# Mutating a nanobody against a Rhodococcus DUF3263 protein

A phenylalanine sits beside a proline in a loop of the target, a DUF3263 domain-containing protein from Rhodococcus. This loop and the neighbouring helices form the site for a 122-residue nanobody. None of these binders has been made or assayed, so every structure and binding effect is a computed prediction.

Target sequence: MTEKLGDALIDFALRWAPFGGPNDDDLLVEFGMTSRTYYNRLARALRVRPPAEVGEDIHRALLALCYRPHTTSYESEPSHMT

Starting nanobody: QVQLQESGGGLVQAGGSLRLSCAASGSISNILFMGWYRQAPGKEREFVATIYSNGLIIYADSVKGRFTISRDNAKNTVYLQMNSLKPEDTAVYYCAVGLTRTSRGDGIETYWGQGTQVTVSS

Here is the predicted structure of the unmutated complex.
Amino acid sequence: MTEKLGDALIDFALRWAPFGGPNDDDLLVEFGMTSRTYYNRLARALRVRPPAEVGEDIHRALLALCYRPHTTSYESEPSHMT
Amino acid sequence: QVQLQESGGGLVQAGGSLRLSCAASGSISNILFMGWYRQAPGKEREFVATIYSNGLIIYADSVKGRFTISRDNAKNTVYLQMNSLKPEDTAVYYCAVGLTRTSRGDGIETYWGQGTQVTVSS
């Protein structure tokens, strides 16, 4: 048992936040979920918790992961061909 | 711009102990987390331990009970006490520091150290 907050979705996000959140393969292995399903459920789990319980800065940062486009290379740095 | 300096790695026999340190310097504000990751030859970088700004601590299952992460907030320094070391702990250990950026308000920017080698022989 490694869940500090008792919510598996939040605890997993805390583990992978340094990499910009879990990727699709990690989520499929751990939860059998797509990235879209995981982040939708994570956002819901975060919204029903008081920010002080998780930590204000942490709560805000994890919500930002839920709403960040996961293919940001298209939007922030357009790919030239090849 | 953030610089990270790891230290404390080395060669140790199985069952031994090492203590890693990582000091963060430069343009440091709004630290969200400091943590440790490792990479063995031919493997992907893996999670070891992280301490968040509110004191929450997360360990990988493989190191729980053997490794202890701690932080000195005044020095912006994170430590990893590694006890009961095993040959499978052999890796380059990387410090990671995550910041929130005030101009964006909600992004996480992660900075990585250059790594310190830990080698555990039997």

Numbering runs sequentially along each chain, without an antibody scheme. Initially, the nanobody's framework residues Tyr37, Arg45 and Trp112 surround that phenylalanine, Phe19, while its CDR loops reach the target's Leu14, Pro18 and the helix spanning Asp57 to Ala64. Each mutation is made on the baseline, the best nanobody so far, and judged against it.

## 1. D106M

D106M, in CDR3, leaves predicted binding about the same. Asp106 touches only the target's Ala64, and methionine finds no lasting partner, suggesting that this contact contributes little. The baseline stays.

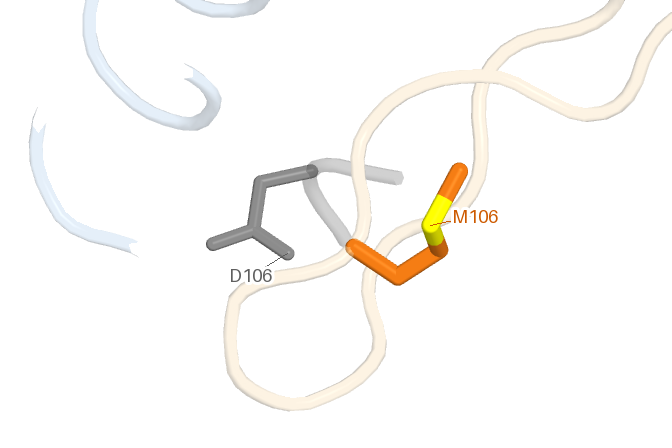
D106M with the old binder laid onto the new pose, old side chain gray and new orange; target residues, blue in close-ups, are too distant to appear. These views use one predicted model apiece and draw its polar contacts as dashes; the discussion ignores those that don't recur across predictions.

## 2. G107Q

G107Q, also in CDR3, is predicted to boost binding. Glycine makes no stable contact, whereas glutamine's long, polar side chain hydrogen-bonds to the backbone of the target's Ala64 and lies against Arg68. The nanobody's Ser53 also gains a hydrogen bond to target Asp57, and Asp106 meets target Arg60, so the benefit may be partly indirect. This mutant becomes the baseline.

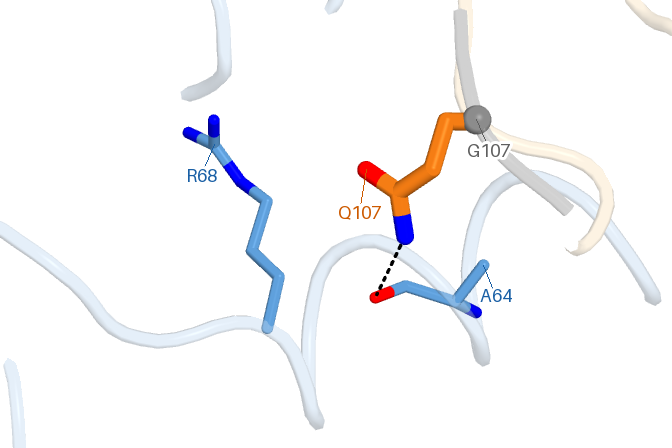
G107Q with target Ala64 and Arg68.

## 3. Y59N

By the model, the CDR2 mutant Y59N is about as likely to bind as the baseline. Tyrosine only grazes the target's Met1 and asparagine holds no contact, so little seems at stake here. Tyr59 is retained.

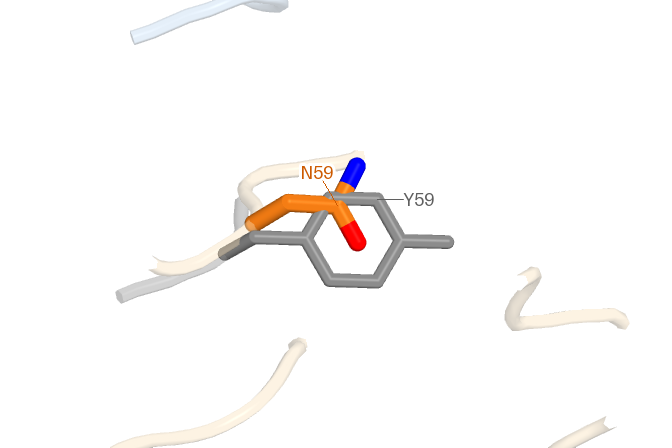
Y59N, with no target residue near enough to draw.

## 4. T50I

With T50I in CDR2, the nanobody is more likely to bind, by the model. Threonine has no consistent partner, but the larger, nonpolar isoleucine reaches the target's Pro18, and the nanobody's Phe33 adds a contact with target Ala17. Proline's hydrocarbon ring plausibly favors this greasier neighbour. Ile50 is carried forward.

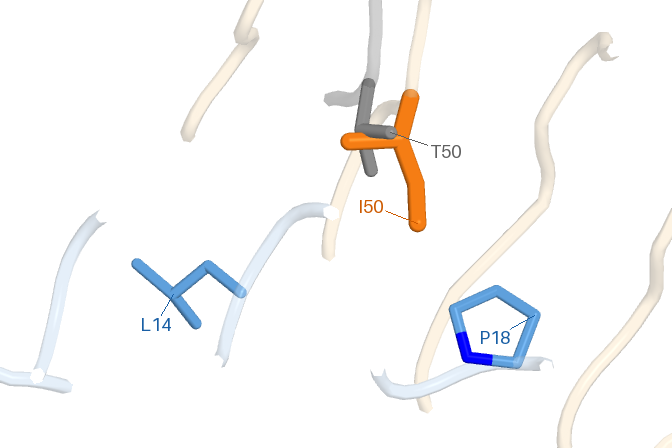
T50I with target Leu14 and Pro18.

## 5. I58L

The CDR2 mutation I58L is expected to boost binding. The nanobody's isoleucine touches target Leu14; leucine keeps that contact and adds Asp11. Nearby, the nanobody's Leu56 and Ile57 pick up contacts at the target's N-terminus. Since the two side chains are isomers, shape probably explains the gain. Leu58 joins the baseline.

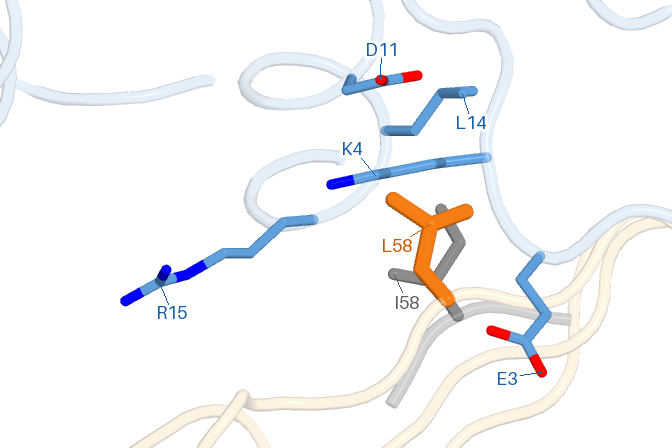
I58L with target Glu3, Lys4, Asp11, Leu14 and Arg15.

## 6. I50W

I50W makes no appreciable difference to predicted binding. Tryptophan keeps isoleucine's contact with target Pro18, adds Arg15 and Phe19, and hydrogen-bonds to the Arg15 backbone. However, the nanobody's Tyr37 loses its own bond to that backbone and its contact with Pro18. The bulky ring appears to take over a neighbour's work, and Ile50 stays.

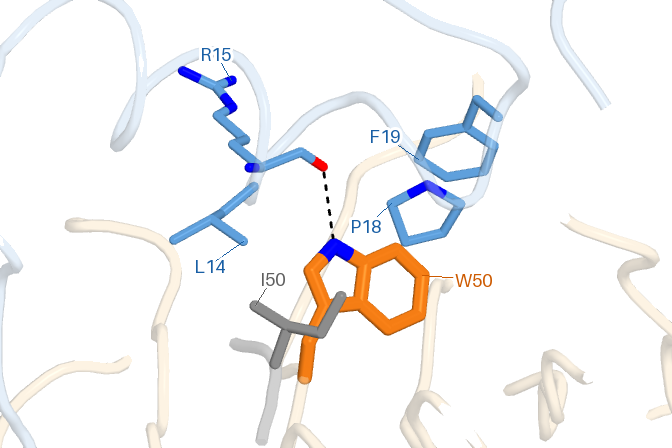
I50W with target Leu14, Arg15, Pro18 and Phe19.

## 7. L32A

L32A, in CDR1, is predicted to diminish binding sharply. Leucine rests against the target's Asp57, Ile58 and Ala61, and alanine's methyl group keeps none of these contacts. The nanobody shifts, and its Ser53 loses the bond to Asp57. Leu32 seems to seat the binder on this helix, and it is kept.

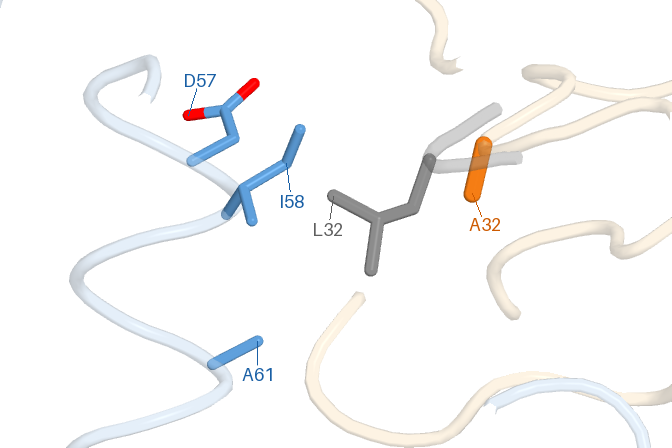
L32A with target Asp57, Ile58 and Ala61.

## 8. L32E

The model makes L32E far less likely to bind. Of leucine's three target partners, glutamate still touches Ile58, but it brings a negative charge close to Asp57. Again the pose moves and the Ser53 bond disappears. Repulsion probably compounds the loss of hydrophobic packing. The baseline is unchanged.

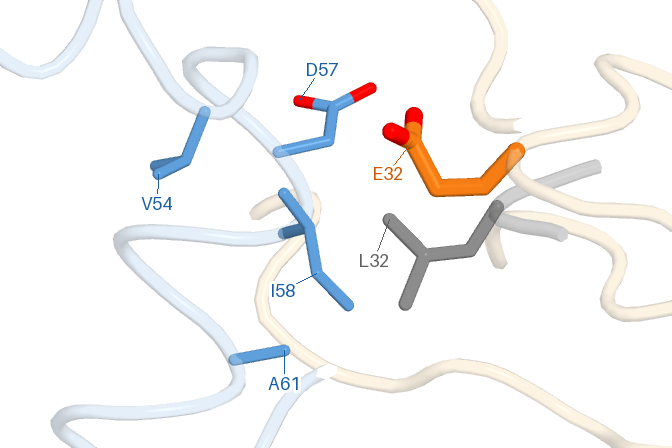
L32E with target Val54, Asp57, Ile58 and Ala61.

## 9. D106P

Predicted binding diminishes with D106P. In the current baseline, Asp106 forms a salt bridge with target Arg60, which it lacked when methionine was tried. Proline touches Arg60 and Ala64 but cannot pair charges, and its rigid ring may also distort CDR3. Asp106 remains.

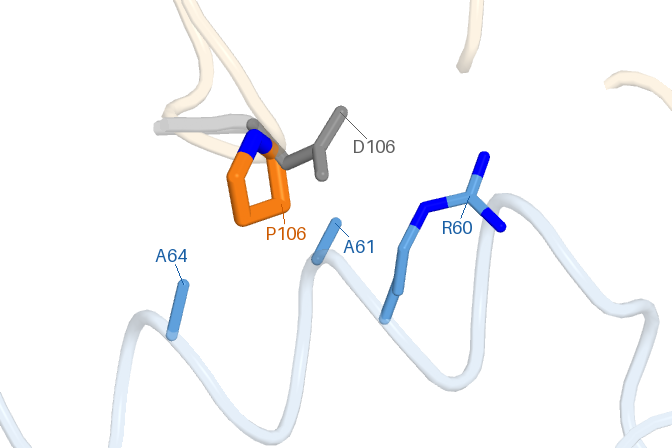
D106P with target Arg60, Ala61 and Ala64.

## 10. I50P

I50P is less likely to bind, by the model. Proline gives up isoleucine's contact with target Pro18, and the nanobody's Phe33 leaves target Ala17. Isoleucine and tryptophan both reach Pro18, while threonine and proline fall short, so reach appears to matter here. The mutation is dropped.

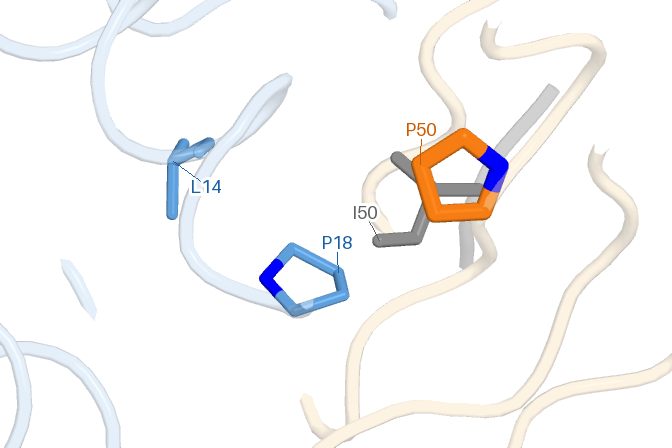
I50P with target Leu14 and Pro18.

## 11. F33L

A boost in binding is predicted for F33L, in CDR1. Phenylalanine touches target Ala17 and Pro18, and leucine only Pro18. Elsewhere, the nanobody's Tyr37 and Phe47 gain target Trp16, its Glu44 approaches the like-charged target Asp26, and CDR2 loses contacts with the target's N-terminus. These mixed changes offer no clear explanation, though a smaller side chain may let the framework settle closer. The mutant is the new baseline.

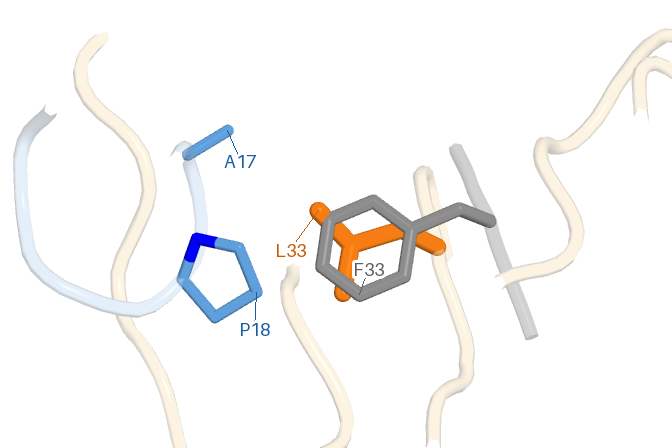
F33L with target Ala17 and Pro18.

## 12. Y52M

Y52M, in CDR2, is expected to diminish binding greatly. Tyrosine lies against the target's Leu14 and Ile58 and hydrogen-bonds to the Leu14 backbone. Methionine keeps the nonpolar contacts without the bond, and the framework's Tyr37 and Phe47 lose target Trp16. Packing alone seems insufficient, and Tyr52 stays.

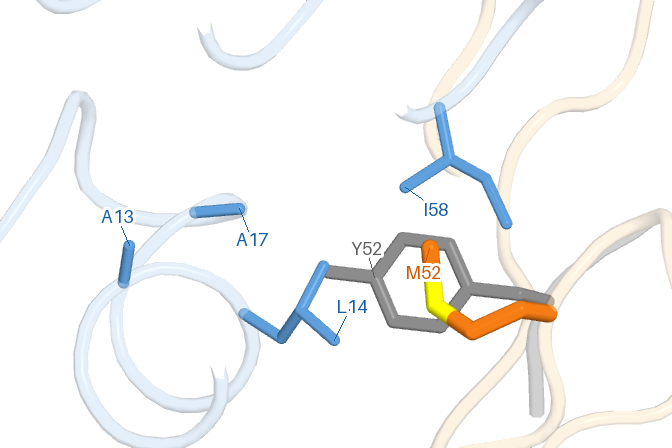
Y52M with target Ala13, Leu14, Ala17 and Ile58.

## 13. N54G

The CDR2 mutant N54G is less likely to bind, according to the model. Asparagine hydrogen-bonds to the backbone of target Val54, while glycine makes no steady contact. With no other contact changing, that bond is the likeliest cause. The baseline keeps Asn54.

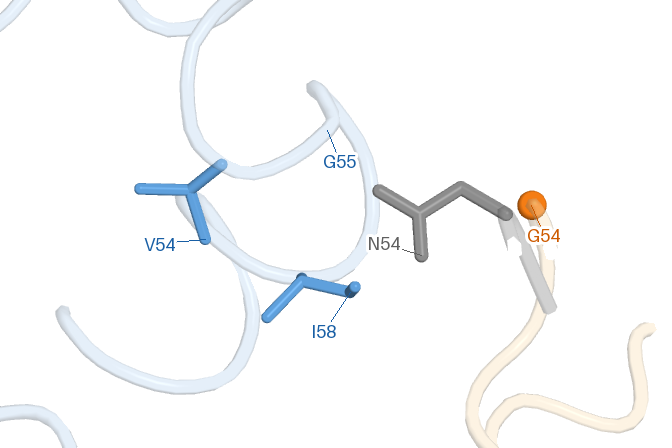
N54G with target Val54, Gly55 and Ile58.

## 14. Y52F

Y52F is predicted to diminish binding. Phenylalanine still meets the target's Leu14 and Ile58, but lacks the hydroxyl that bonds to the Leu14 backbone. The framework's contacts with target Trp16 and the Ser53 bond to target Asp57 also go. Because only the hydroxyl differs, its hydrogen bond is strongly implicated. Tyrosine is retained.

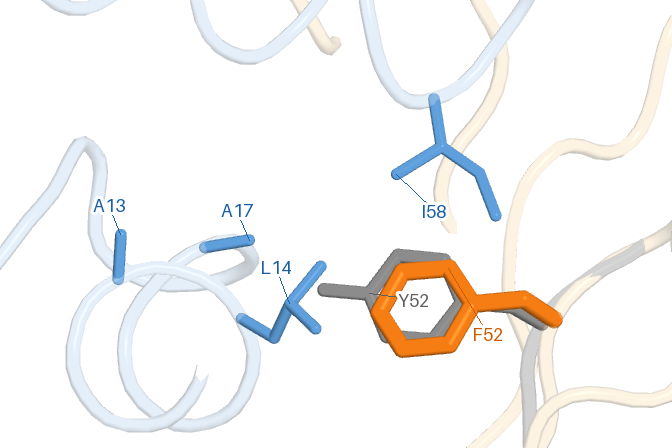
Y52F with target Ala13, Leu14, Ala17 and Ile58.

## 15. Y52W

With Y52W, modelled binding is essentially unchanged. Tryptophan preserves tyrosine's contacts with target Leu14 and Ile58, adds Ala17, and still hydrogen-bonds to the Leu14 backbone, although the nanobody's Ser53 loses its bond. The indole NH apparently substitutes for the hydroxyl. Without a gain, the baseline stands.

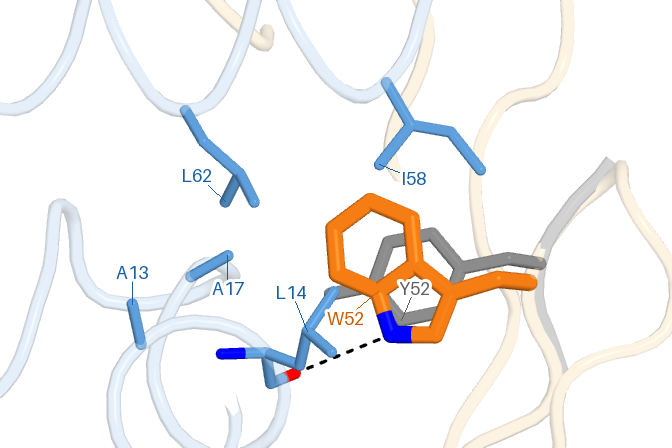
Y52W with target Ala13, Leu14, Ala17, Ile58 and Leu62.

## 16. Y52L

By the model, Y52L makes the nanobody less likely to bind. Leucine touches target Leu14, Val54 and Ile58 but cannot replace tyrosine's hydrogen bond. The pose shifts, forming new hydrogen bonds elsewhere while the nanobody's Leu33 leaves target Pro18. Every variant lacking the Leu14 bond fares worse, though the contacts do not explain why methionine suffers most. Tyr52 stays.

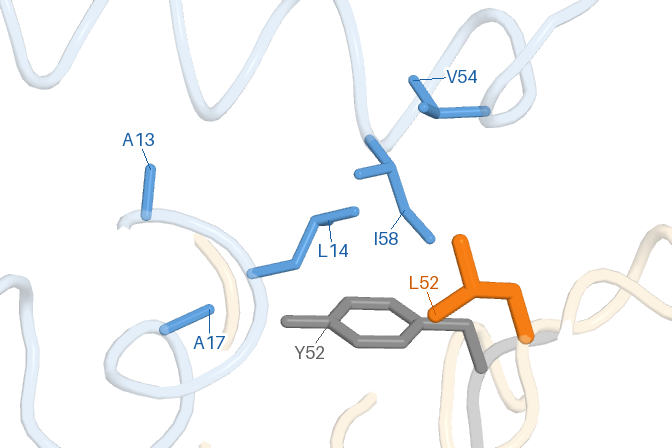
Y52L with target Ala13, Leu14, Ala17, Val54 and Ile58.

## What this target wants

The best design combines G107Q, T50I, I58L and F33L. By the model, it is far more likely to bind than the starting nanobody, and its interface is confidently predicted.

Final nanobody: QVQLQESGGGLVQAGGSLRLSCAASGSISNILLMGWYRQAPGKEREFVAIIYSNGLILYADSVKGRFTISRDNAKNTVYLQMNSLKPEDTAVYYCAVGLTRTSRGDQIETYWGQGTQVTVSS

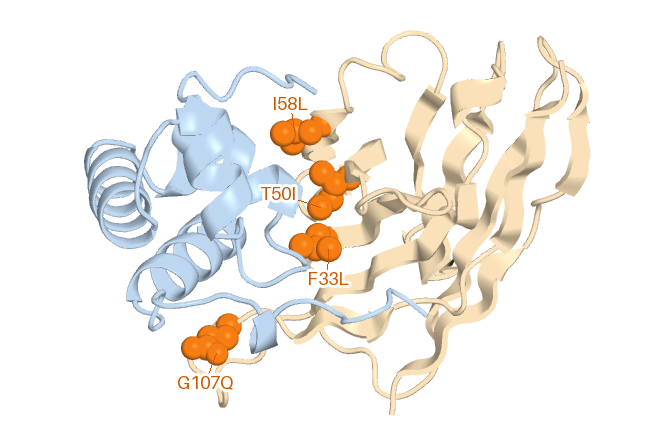
The final complex, with target pale blue, binder pale orange and side chains that differ from the start as orange spheres.

The predictions favor a nonpolar cradle for the target's Pro18 and Phe19, built from the nanobody's Leu33, Ile50 and framework residues including Tyr37 and Trp112. Against the helices, they favor leucine at binder positions 32 and 58, and at 52 an aromatic ring that can donate a hydrogen bond to the target's Leu14 backbone.

Polar partners complete the site: the nanobody's Asn54 for the target's Val54 backbone, and Asp106 for target Arg60. Glutamine is preferred to glycine at binder position 107, although its direct contacts do not persist in the final model.

The predictions disfavor a tiny or acidic side chain at binder position 32, proline at 50 or 106, glycine at 54, and losing the hydrogen-bond donor at 52. Extra bulk at 50 or 52 is tolerated but brings no predicted gain.